Student: The target is a DUF4440 domain-containing protein from Bacteria, and the binder is a nanobody. Residues are counted sequentially along each chain.

Target: MRPALALPLLLLATACATTQAPAPSTAPDTDALAREVAAAETAFARSMAERDFETFASHIADDAIFQPGPATLRGKPAILAAWSKYFEGPEAPFSWKPETVVVLDSGQLAQSKGPVFNPAGEPILEFRSTWRREADGEWKVVFDDGTCLCPRGG
Starting binder: QVQLVESGGGLVQAGGSLRLSCAVSGRTFSIKNVGWFRQAPGKEREFVATILLSVNFPLYADSVKGRFTISRDTAKNMVFLQMNSLKIEDTALYYCAVALRSGIYRARRPEFYDYWGQGTQVTVSS

In silico complex, binder last:
Amino acid sequence: MRPALALPLLLLATACATTQAPAPSTAPDTDALAREVAAAETAFARSMAERDFETFASHIADDAIFQPGPATLRGKPAILAAWSKYFEGPEAPFSWKPETVVVLDSGQLAQSKGPVFNPAGEPILEFRSTWRREADGEWKVVFDDGTCLCPRGG
Amino acid sequence: QVQLVESGGGLVQAGGSLRLSCAVSGRTFSIKNVGWFRQAPGKEREFVATILLSVNFPLYADSVKGRFTISRDTAKNMVFLQMNSLKIEDTALYYCAVALRSGIYRARRPEFYDYWGQGTQVTVSS
Repeated sequence: MRPALALPLLLLATACATTQAPAPSTAPDTDALAREVAAAETAFARSMAERDFETFASHIADDAIFQPGPATLRGKPAILAAWSKYFEGPEAPFSWKPETVVVLDSGQLAQSKGPVFNPAGEPILEFRSTWRREADGEWKVVFDDGTCLCPRGG
Repeated sequence: QVQLVESGGGLVQAGGSLRLSCAVSGRTFSIKNVGWFRQAPGKEREFVATILLSVNFPLYADSVKGRFTISRDTAKNMVFLQMNSLKIEDTALYYCAVALRSGIYRARRPEFYDYWGQGTQVTVSS
């Protein structure tokens, strides 16, 4: 939040007016937004751990694209069709958490990255998710992929 | 309570199509899934398709993927099963069913459905 913009313009020309607070900064608070996205990614991961497919689905934008390897899953229906299998058992086949979140200066897009763990707690992939701020202020995933952390040849 | 009335069954030649309808009435606000199951004589009731209402997400049995489409008309509390490219093996009594608890695991399993219709017969002839 920037301090007062040019407050002198307002106060001394004709002022019977109330004193105005400084104009808000035109730049979003990207640290606060990064915390929002980290919370959204954490809730997204929790939905998998809790076997909650409907909450998992609620985090995904209708126009999202997932690239879980060589395949491209275009649109929420295709993503849900491909990911529904991970919810068929009582235990999650993997878990993840955000480690790094960065937000564009516009405040409209963010990228989160972090480890994906197998059930034994070993990191097997690094996920990358791009989150878009929707008109209602909620964050939705619009891109998702992962890179194997496995050794070459193994 | 929830009441279910199926319609649209009948006799059809292999390769043909039918559209089943399920009219859902009663206390519908608690419904999480509406599904279709089928039972051939001497066989267990088997999963065909379901729709997870809150996310408008369909699930299908492998044997019907690409041939059957489940859909709904929310305004009329109706769920439909469009059955294309019908095979003799699709001959069965088809049941509409409602589940009050969600979950993909539960959605495929008849023991987790709380209310059932009377069934509508589909007969596929050669």

Tutor: Everything we say about structures and outcomes comes from computed models of the complex, judged at the interface, and not from measurement.

Student: The first trial makes two replacements in CDR2, V55H and F57L. What do the old residues touch?

Tutor: Binder V55 rests against target E54 and A57. Binder F57 sits among F53, L80, A81 and S84 on the target's helices. With both replacements in place, the design is less likely to bind than the start, by the model, so the start remains the running best. Neither new side chain has a dependable predicted position. Leucine is still greasy but lacks the aromatic ring, and histidine is more polar than valine. Either change could contribute, and this trial can't separate them.

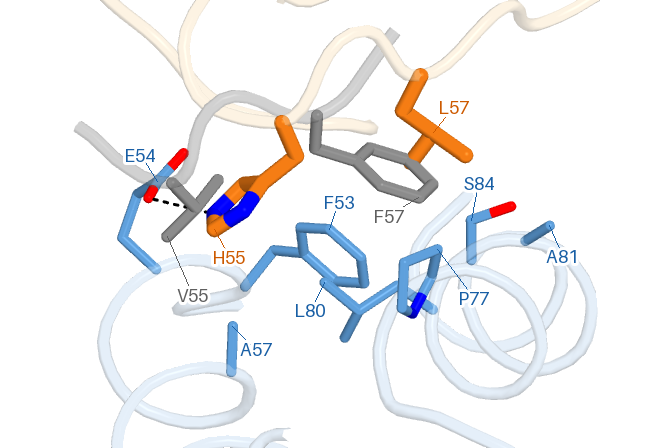
Close-up of F57L and V55H near target residues F53, E54, A57, L80, A81 and S84, with the old side chains gray, the new ones orange and the target's residues blue. These views use one predicted model apiece and draw its polar contacts as dashes; the discussion ignores those that don't recur across predictions.

Student: Next come L52N in CDR2 and I104F in CDR3, together. Do they share a neighbour?

Tutor: They do. Binder L52 lies against target F53, and binder I104 touches F53 too, along with S84 and E88. The pair scores far below the running best, which stays unchanged. The model can't settle where N52 or F104 goes. One likely factor is that asparagine puts a polar group where leucine met an aromatic ring, but the share owed to I104F is unknown.

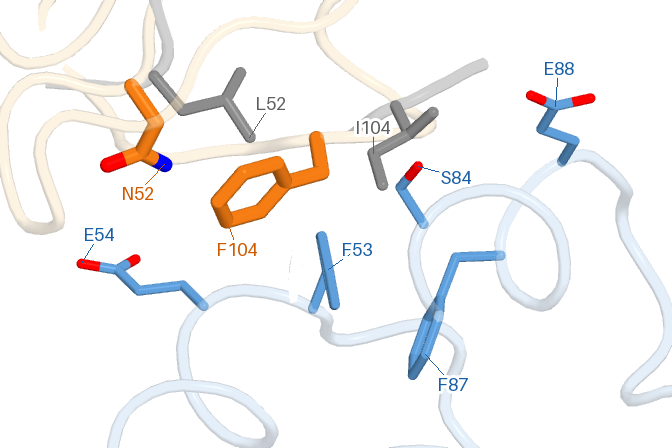
Close-up of I104F and L52N, with target residues F53, E54, S84, F87 and E88.

Student: Then try position 104 alone, with I104S. The isoleucine still touches F53, S84 and E88 beforehand. Does a small polar residue do there?

Tutor: It is predicted to be deleterious, a plain drop, and it isn't kept. S104 has no reliable placement against the target. Serine is smaller and more polar than isoleucine, so it probably gives up nonpolar contact with F53. Here the replacement stands alone, so the loss belongs to it.

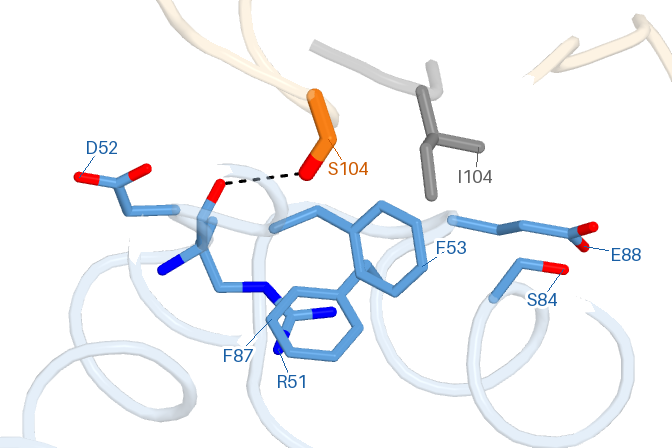
Close-up of I104S, with target residues R51, D52, F53, S84, F87 and E88.

Student: What about S102N, also in CDR3? How much does the serine do at this stage?

Tutor: Very little: it only grazes target E54. The replacement is predicted to be neutral, so the running best is unchanged. N102 does make fuller contact with E54, but I104 loses its contact with E88 in the same model. Perhaps the gain and the loss offset each other.

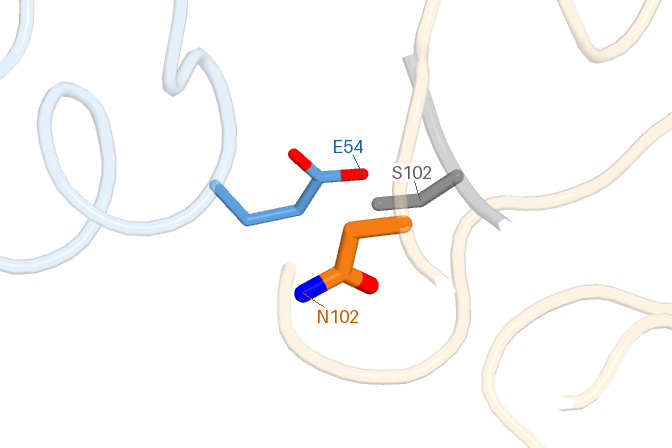
Close-up of S102N beside target residue E54.

Student: The next trial pairs F57P with R108K. I know F57 sits among F53, L80, A81 and S84. What does R108 do?

Tutor: Binder R108 forms a salt bridge with target E88. Lysine keeps the positive charge, while proline removes the aromatic ring at 57. The double variant is predicted to bind much more weakly than the running best and is dropped. Neither P57 nor K108 settles into a trustworthy position. Losing the ring is a plausible cause, but the trial doesn't show how the harm divides.

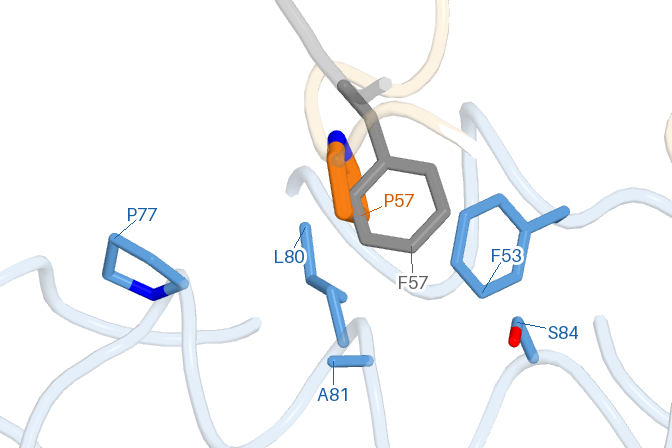
Close-up of F57P, with the variant laid onto the earlier design's pose, near target residues F53, L80, A81 and S84.

Student: Suppose position 57 keeps an aromatic ring: F57Y, alone. The phenylalanine has the same four neighbours as before.

Tutor: By the model, this variant is less likely to bind than the running best, so F57 stays. The tyrosine has no confident predicted placement. It differs from phenylalanine by one hydroxyl, so the likely problem is a polar group in a mostly nonpolar site. A ring by itself doesn't seem to be enough.

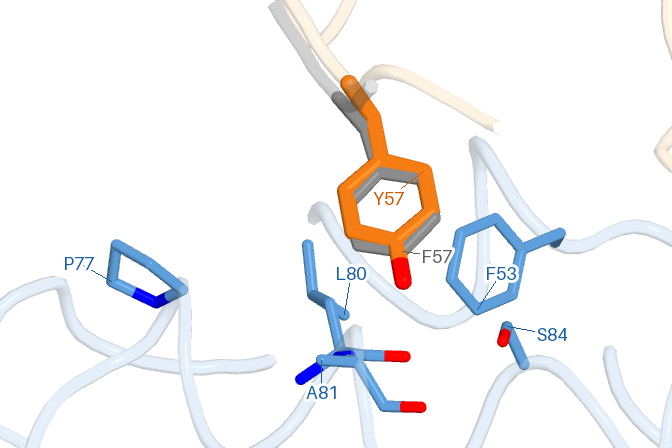
Close-up of F57Y, with target residues F53, P77, L80, A81 and S84.

Student: Now Y105I in CDR3. Is the tyrosine an important contact here?

Tutor: Its contacts look slight at this point, no more than a light touch on target F87 and E88. Even so, Y105I scores below the running best and is not carried forward. I105 can't be placed with confidence. Isoleucine lacks both the ring and the hydroxyl, and either may matter, though such light contacts don't explain the loss well.

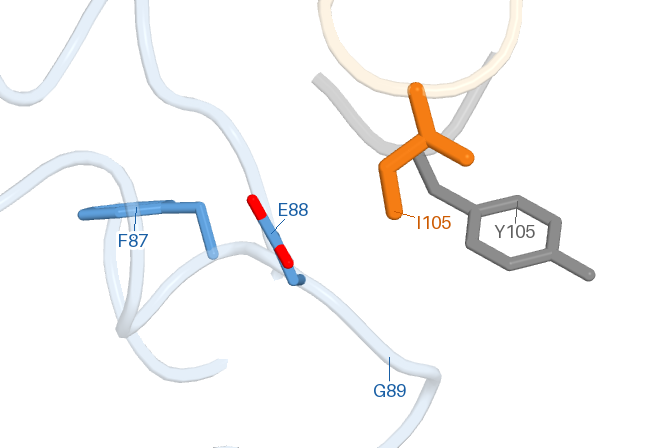
Close-up of Y105I, with target residues F87, E88 and G89.

Student: L59F adds bulk near the end of CDR2. What does L59 reach?

Tutor: Only target S84, and only lightly. The replacement brings a predicted loss, and L59 is retained. The model is unsure where F59 sits. Phenylalanine is larger than leucine, so crowding is possible, but the contacts don't establish it.

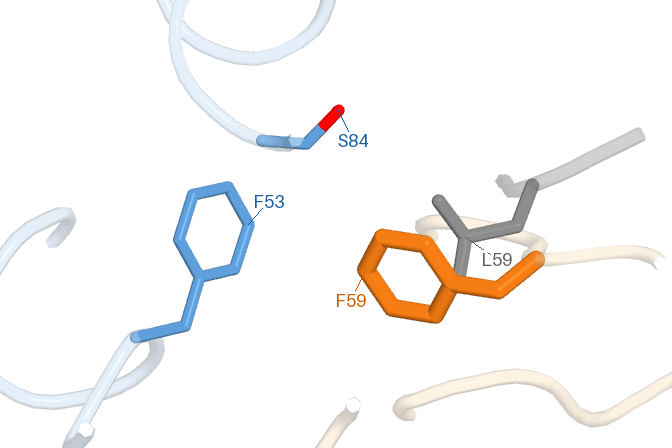
Close-up of L59F, with target residues F53 and S84.

Student: Back to position 57, with F57V. Valine is nonpolar, so could it keep the contacts with F53, L80, A81 and S84?

Tutor: The prediction says not well enough: F57V is deleterious, and the running best is still the start. V57 gets no dependable placement. Valine is smaller and has no ring, so it probably fills less of this site. Taken with F57Y, this suggests that the site favors a side chain both large and free of polar groups.

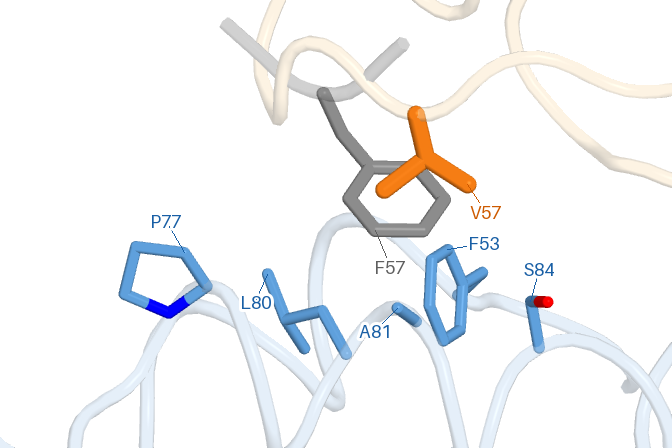
Close-up of F57V, with target residues F53, P77, L80, A81 and S84.

Student: The next two replacements are N33S in CDR1 and R101K in CDR3. Which target residues do N33 and R101 hold?

Tutor: None steadily. Yet the pair scores far above the running best and becomes the new one, so S33 and K101 are carried forward. The new residues don't hold the target steadily either. The gains appear elsewhere: the backbone of G103 hydrogen-bonds to target E54, the backbones of Y105 and F87 hydrogen-bond to each other, and Y105 now rests against G89. An indirect effect on CDR3 is possible, but direct contacts don't explain it, and credit can't be assigned to either replacement.

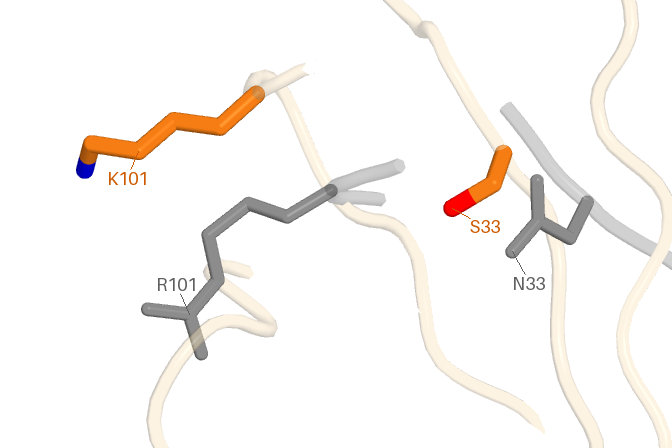
Close-up of N33S and R101K, where no target residue is close enough to be drawn.

Student: On that new background, R108L removes a positive charge. Doesn't R108 still pair with E88?

Tutor: It does, through both a salt bridge and side-chain contact. Still, R108L is predicted to be beneficial, a plain gain, and L108 joins the running best. The leucine keeps contact with E88 without the salt bridge, while the side chain of neighbouring R109 gains a hydrogen bond to the backbone of E88. That new bond may help make up for the lost charge pair, though the contacts don't prove it.

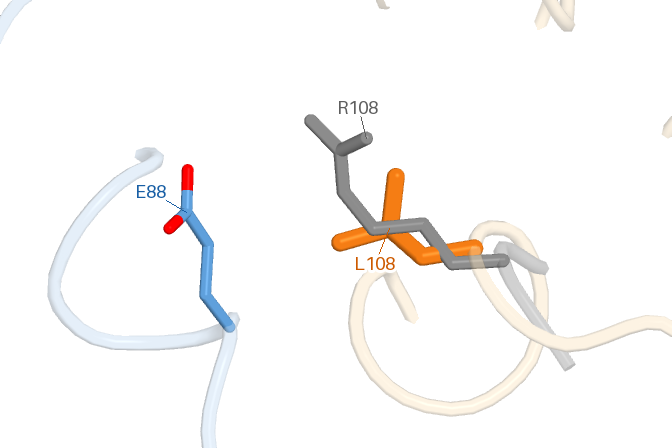
Close-up of R108L beside target residue E88.

Student: Does F57V fare differently now? This trial combines it with R106S. F57 touches its usual four residues, and R106?

Tutor: R106 just brushes target E50 and R51. The combination is predicted to bind far more weakly than the running best, and neither replacement is kept. V57 holds on to F53 and L80 but loses A81 and S84, and S106 has no lasting target contact. Elsewhere, S54 gains a hydrogen bond to E54 and V55 reaches F53. Against that, L52 loses contact with E54, S102 loses a hydrogen bond to D52, and G103 loses its backbone bond to E54. Valine's smaller size fits the narrower contact at 57, but R106S may share the blame.

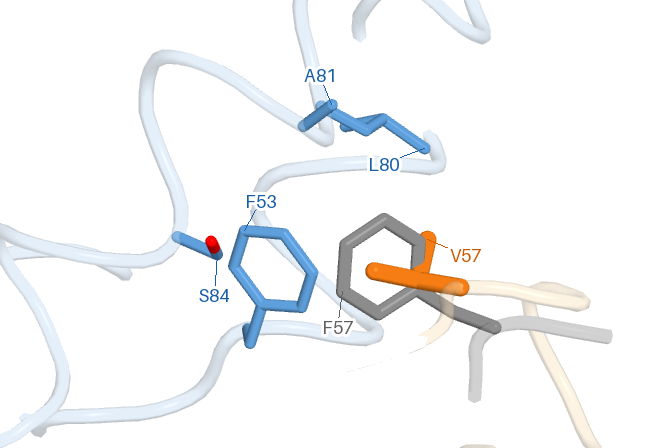
Close-up of F57V, with target residues F53, L80, A81 and S84.

Student: Next are Y105S and R109L. What are those two residues doing by now?

Tutor: The backbone of Y105 is hydrogen-bonded to that of target F87, and its side chain lies against E88, G89 and P90. R109 uses its side chain to hydrogen-bond to the backbone of E88. Replacing both gives a large predicted loss, so both originals remain. Neither S105 nor L109 is placed reliably. Serine offers much less surface than tyrosine, and leucine can't make a side-chain hydrogen bond; the trial doesn't say which matters more.

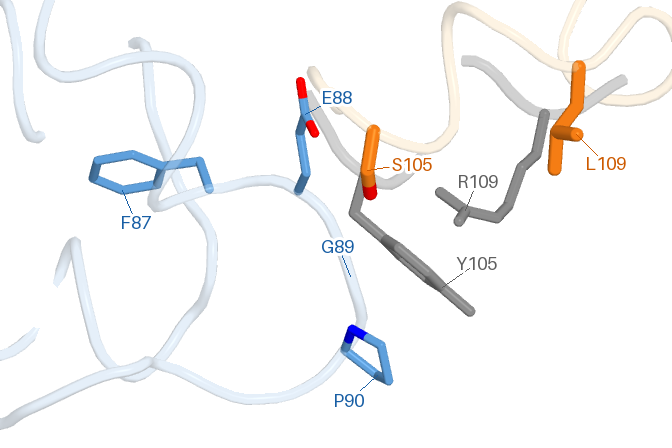
Close-up of Y105S and R109L, with target residues F87, E88, G89 and P90.

Student: S102N was neutral earlier. Is it worth repeating on this background?

Tutor: The starting point has changed: S102 now hydrogen-bonds to target D52 and touches E54. This time the variant scores above the running best, a plain improvement, and N102 is carried forward. It keeps the hydrogen bond and the contact with E54, and adds contact with D52. Asparagine's longer polar side chain probably suits this acidic patch, but the earlier neutral result shows that its value depends on the surrounding design.

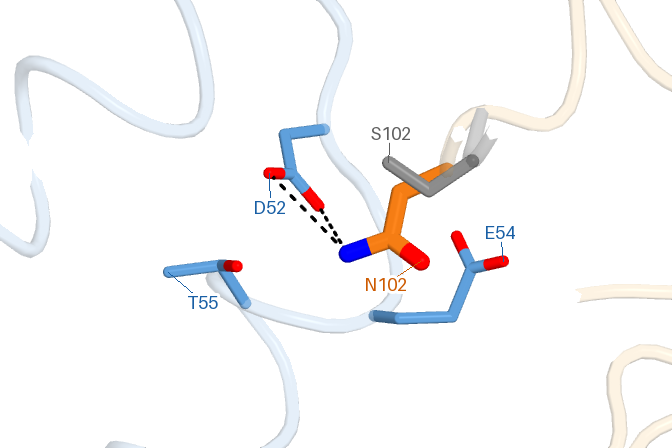
Close-up of S102N, with target residues D52, E54 and T55.

Student: What if position 102 has no side chain to offer? The trial is N102G with N56D in CDR2.

Tutor: N102 holds D52 and E54 as just described, while N56 has no steady target contact. The pair is predicted to be strongly deleterious, and the running best keeps both asparagines. G102 only skims E54, and D56 gains nothing lasting. L52 also loses contact with E54, and R106 loses a side-chain hydrogen bond to the backbone of E50. Glycine can't replace asparagine's polar side chain, a likely contributor, but N56D adds a negative charge and can't be ruled out.

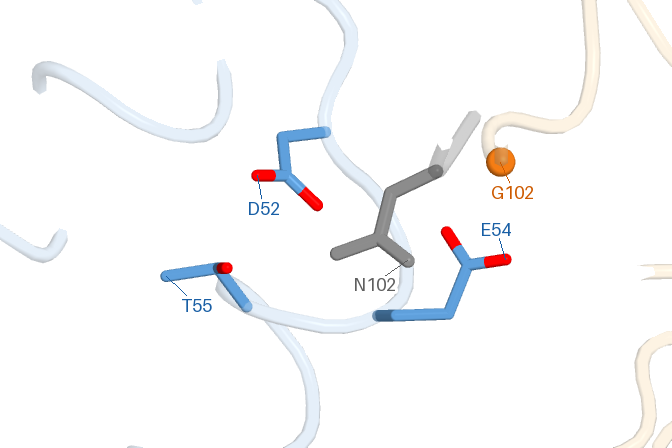
Close-up of N102G, with target residues D52, E54 and T55.

Student: And S54M together with G103Q?

Tutor: S54 makes only marginal contact with target E54, whereas G103 hydrogen-bonds to E54 through its backbone. By the model, the double variant is much less likely to bind than the running best, so it is rejected. Neither M54 nor Q103 has a confident placement. Both new side chains are much larger, so crowding near E54 is a reasonable guess, with no way to divide the effect.

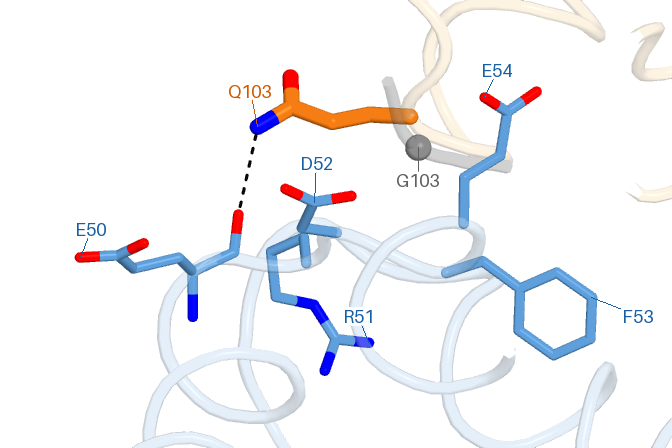
Close-up of G103Q, with target residues E50, R51, D52, F53 and E54.

Student: Which design is the overall best, then?

Tutor: The one carrying N33S, R101K, R108L and S102N. It scores far above the start, and its predicted interface is confident, though whether it really binds is unknown.

Final binder: QVQLVESGGGLVQAGGSLRLSCAVSGRTFSIKSVGWFRQAPGKEREFVATILLSVNFPLYADSVKGRFTISRDTAKNMVFLQMNSLKIEDTALYYCAVALKNGIYRALRPEFYDYWGQGTQVTVSS

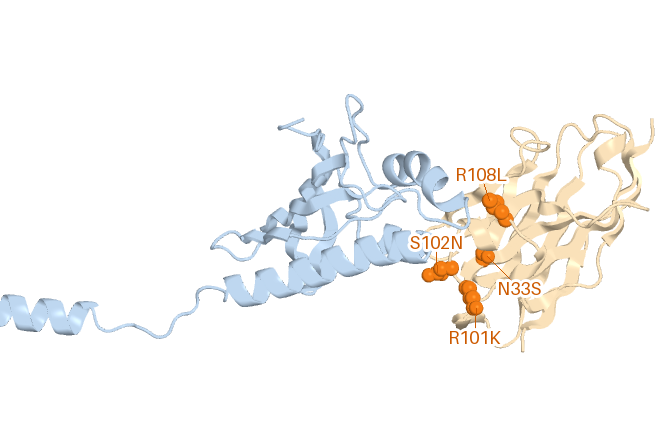
The whole final complex, with the target pale blue, the binder pale orange and the side chains that differ from the start as orange spheres.

Student: So what does this target want from a binder?

Tutor: The predictions favor a nonpolar core around target F53, made by L52, F57 and I104. Keep phenylalanine at 57: tyrosine and valine each lose when tried alone, and leucine and proline fail in combinations. Keep I104 nonpolar, since serine alone is harmful; phenylalanine there was tested only alongside L52N.

Around D52 and E54, the predictions favor asparagine at 102, at least in the improved background, and glycine at 103, whose backbone bonds to E54. The case against a larger residue at 103 is tentative, because S54M came with it.

Near E88, leucine at 108 is favored over arginine, so an acidic neighbour doesn't always call for a positive charge. Keep Y105, which reaches E88, G89 and P90 while its backbone pairs with F87; isoleucine alone is worse. R106 and R109 look worth keeping for their side-chain bonds to the target's backbone, but each was replaced only in a pair.

Finally, look beyond direct contacts. N33S and R101K together bring a large predicted gain without steadily touching the target, and nothing here tells us which one matters.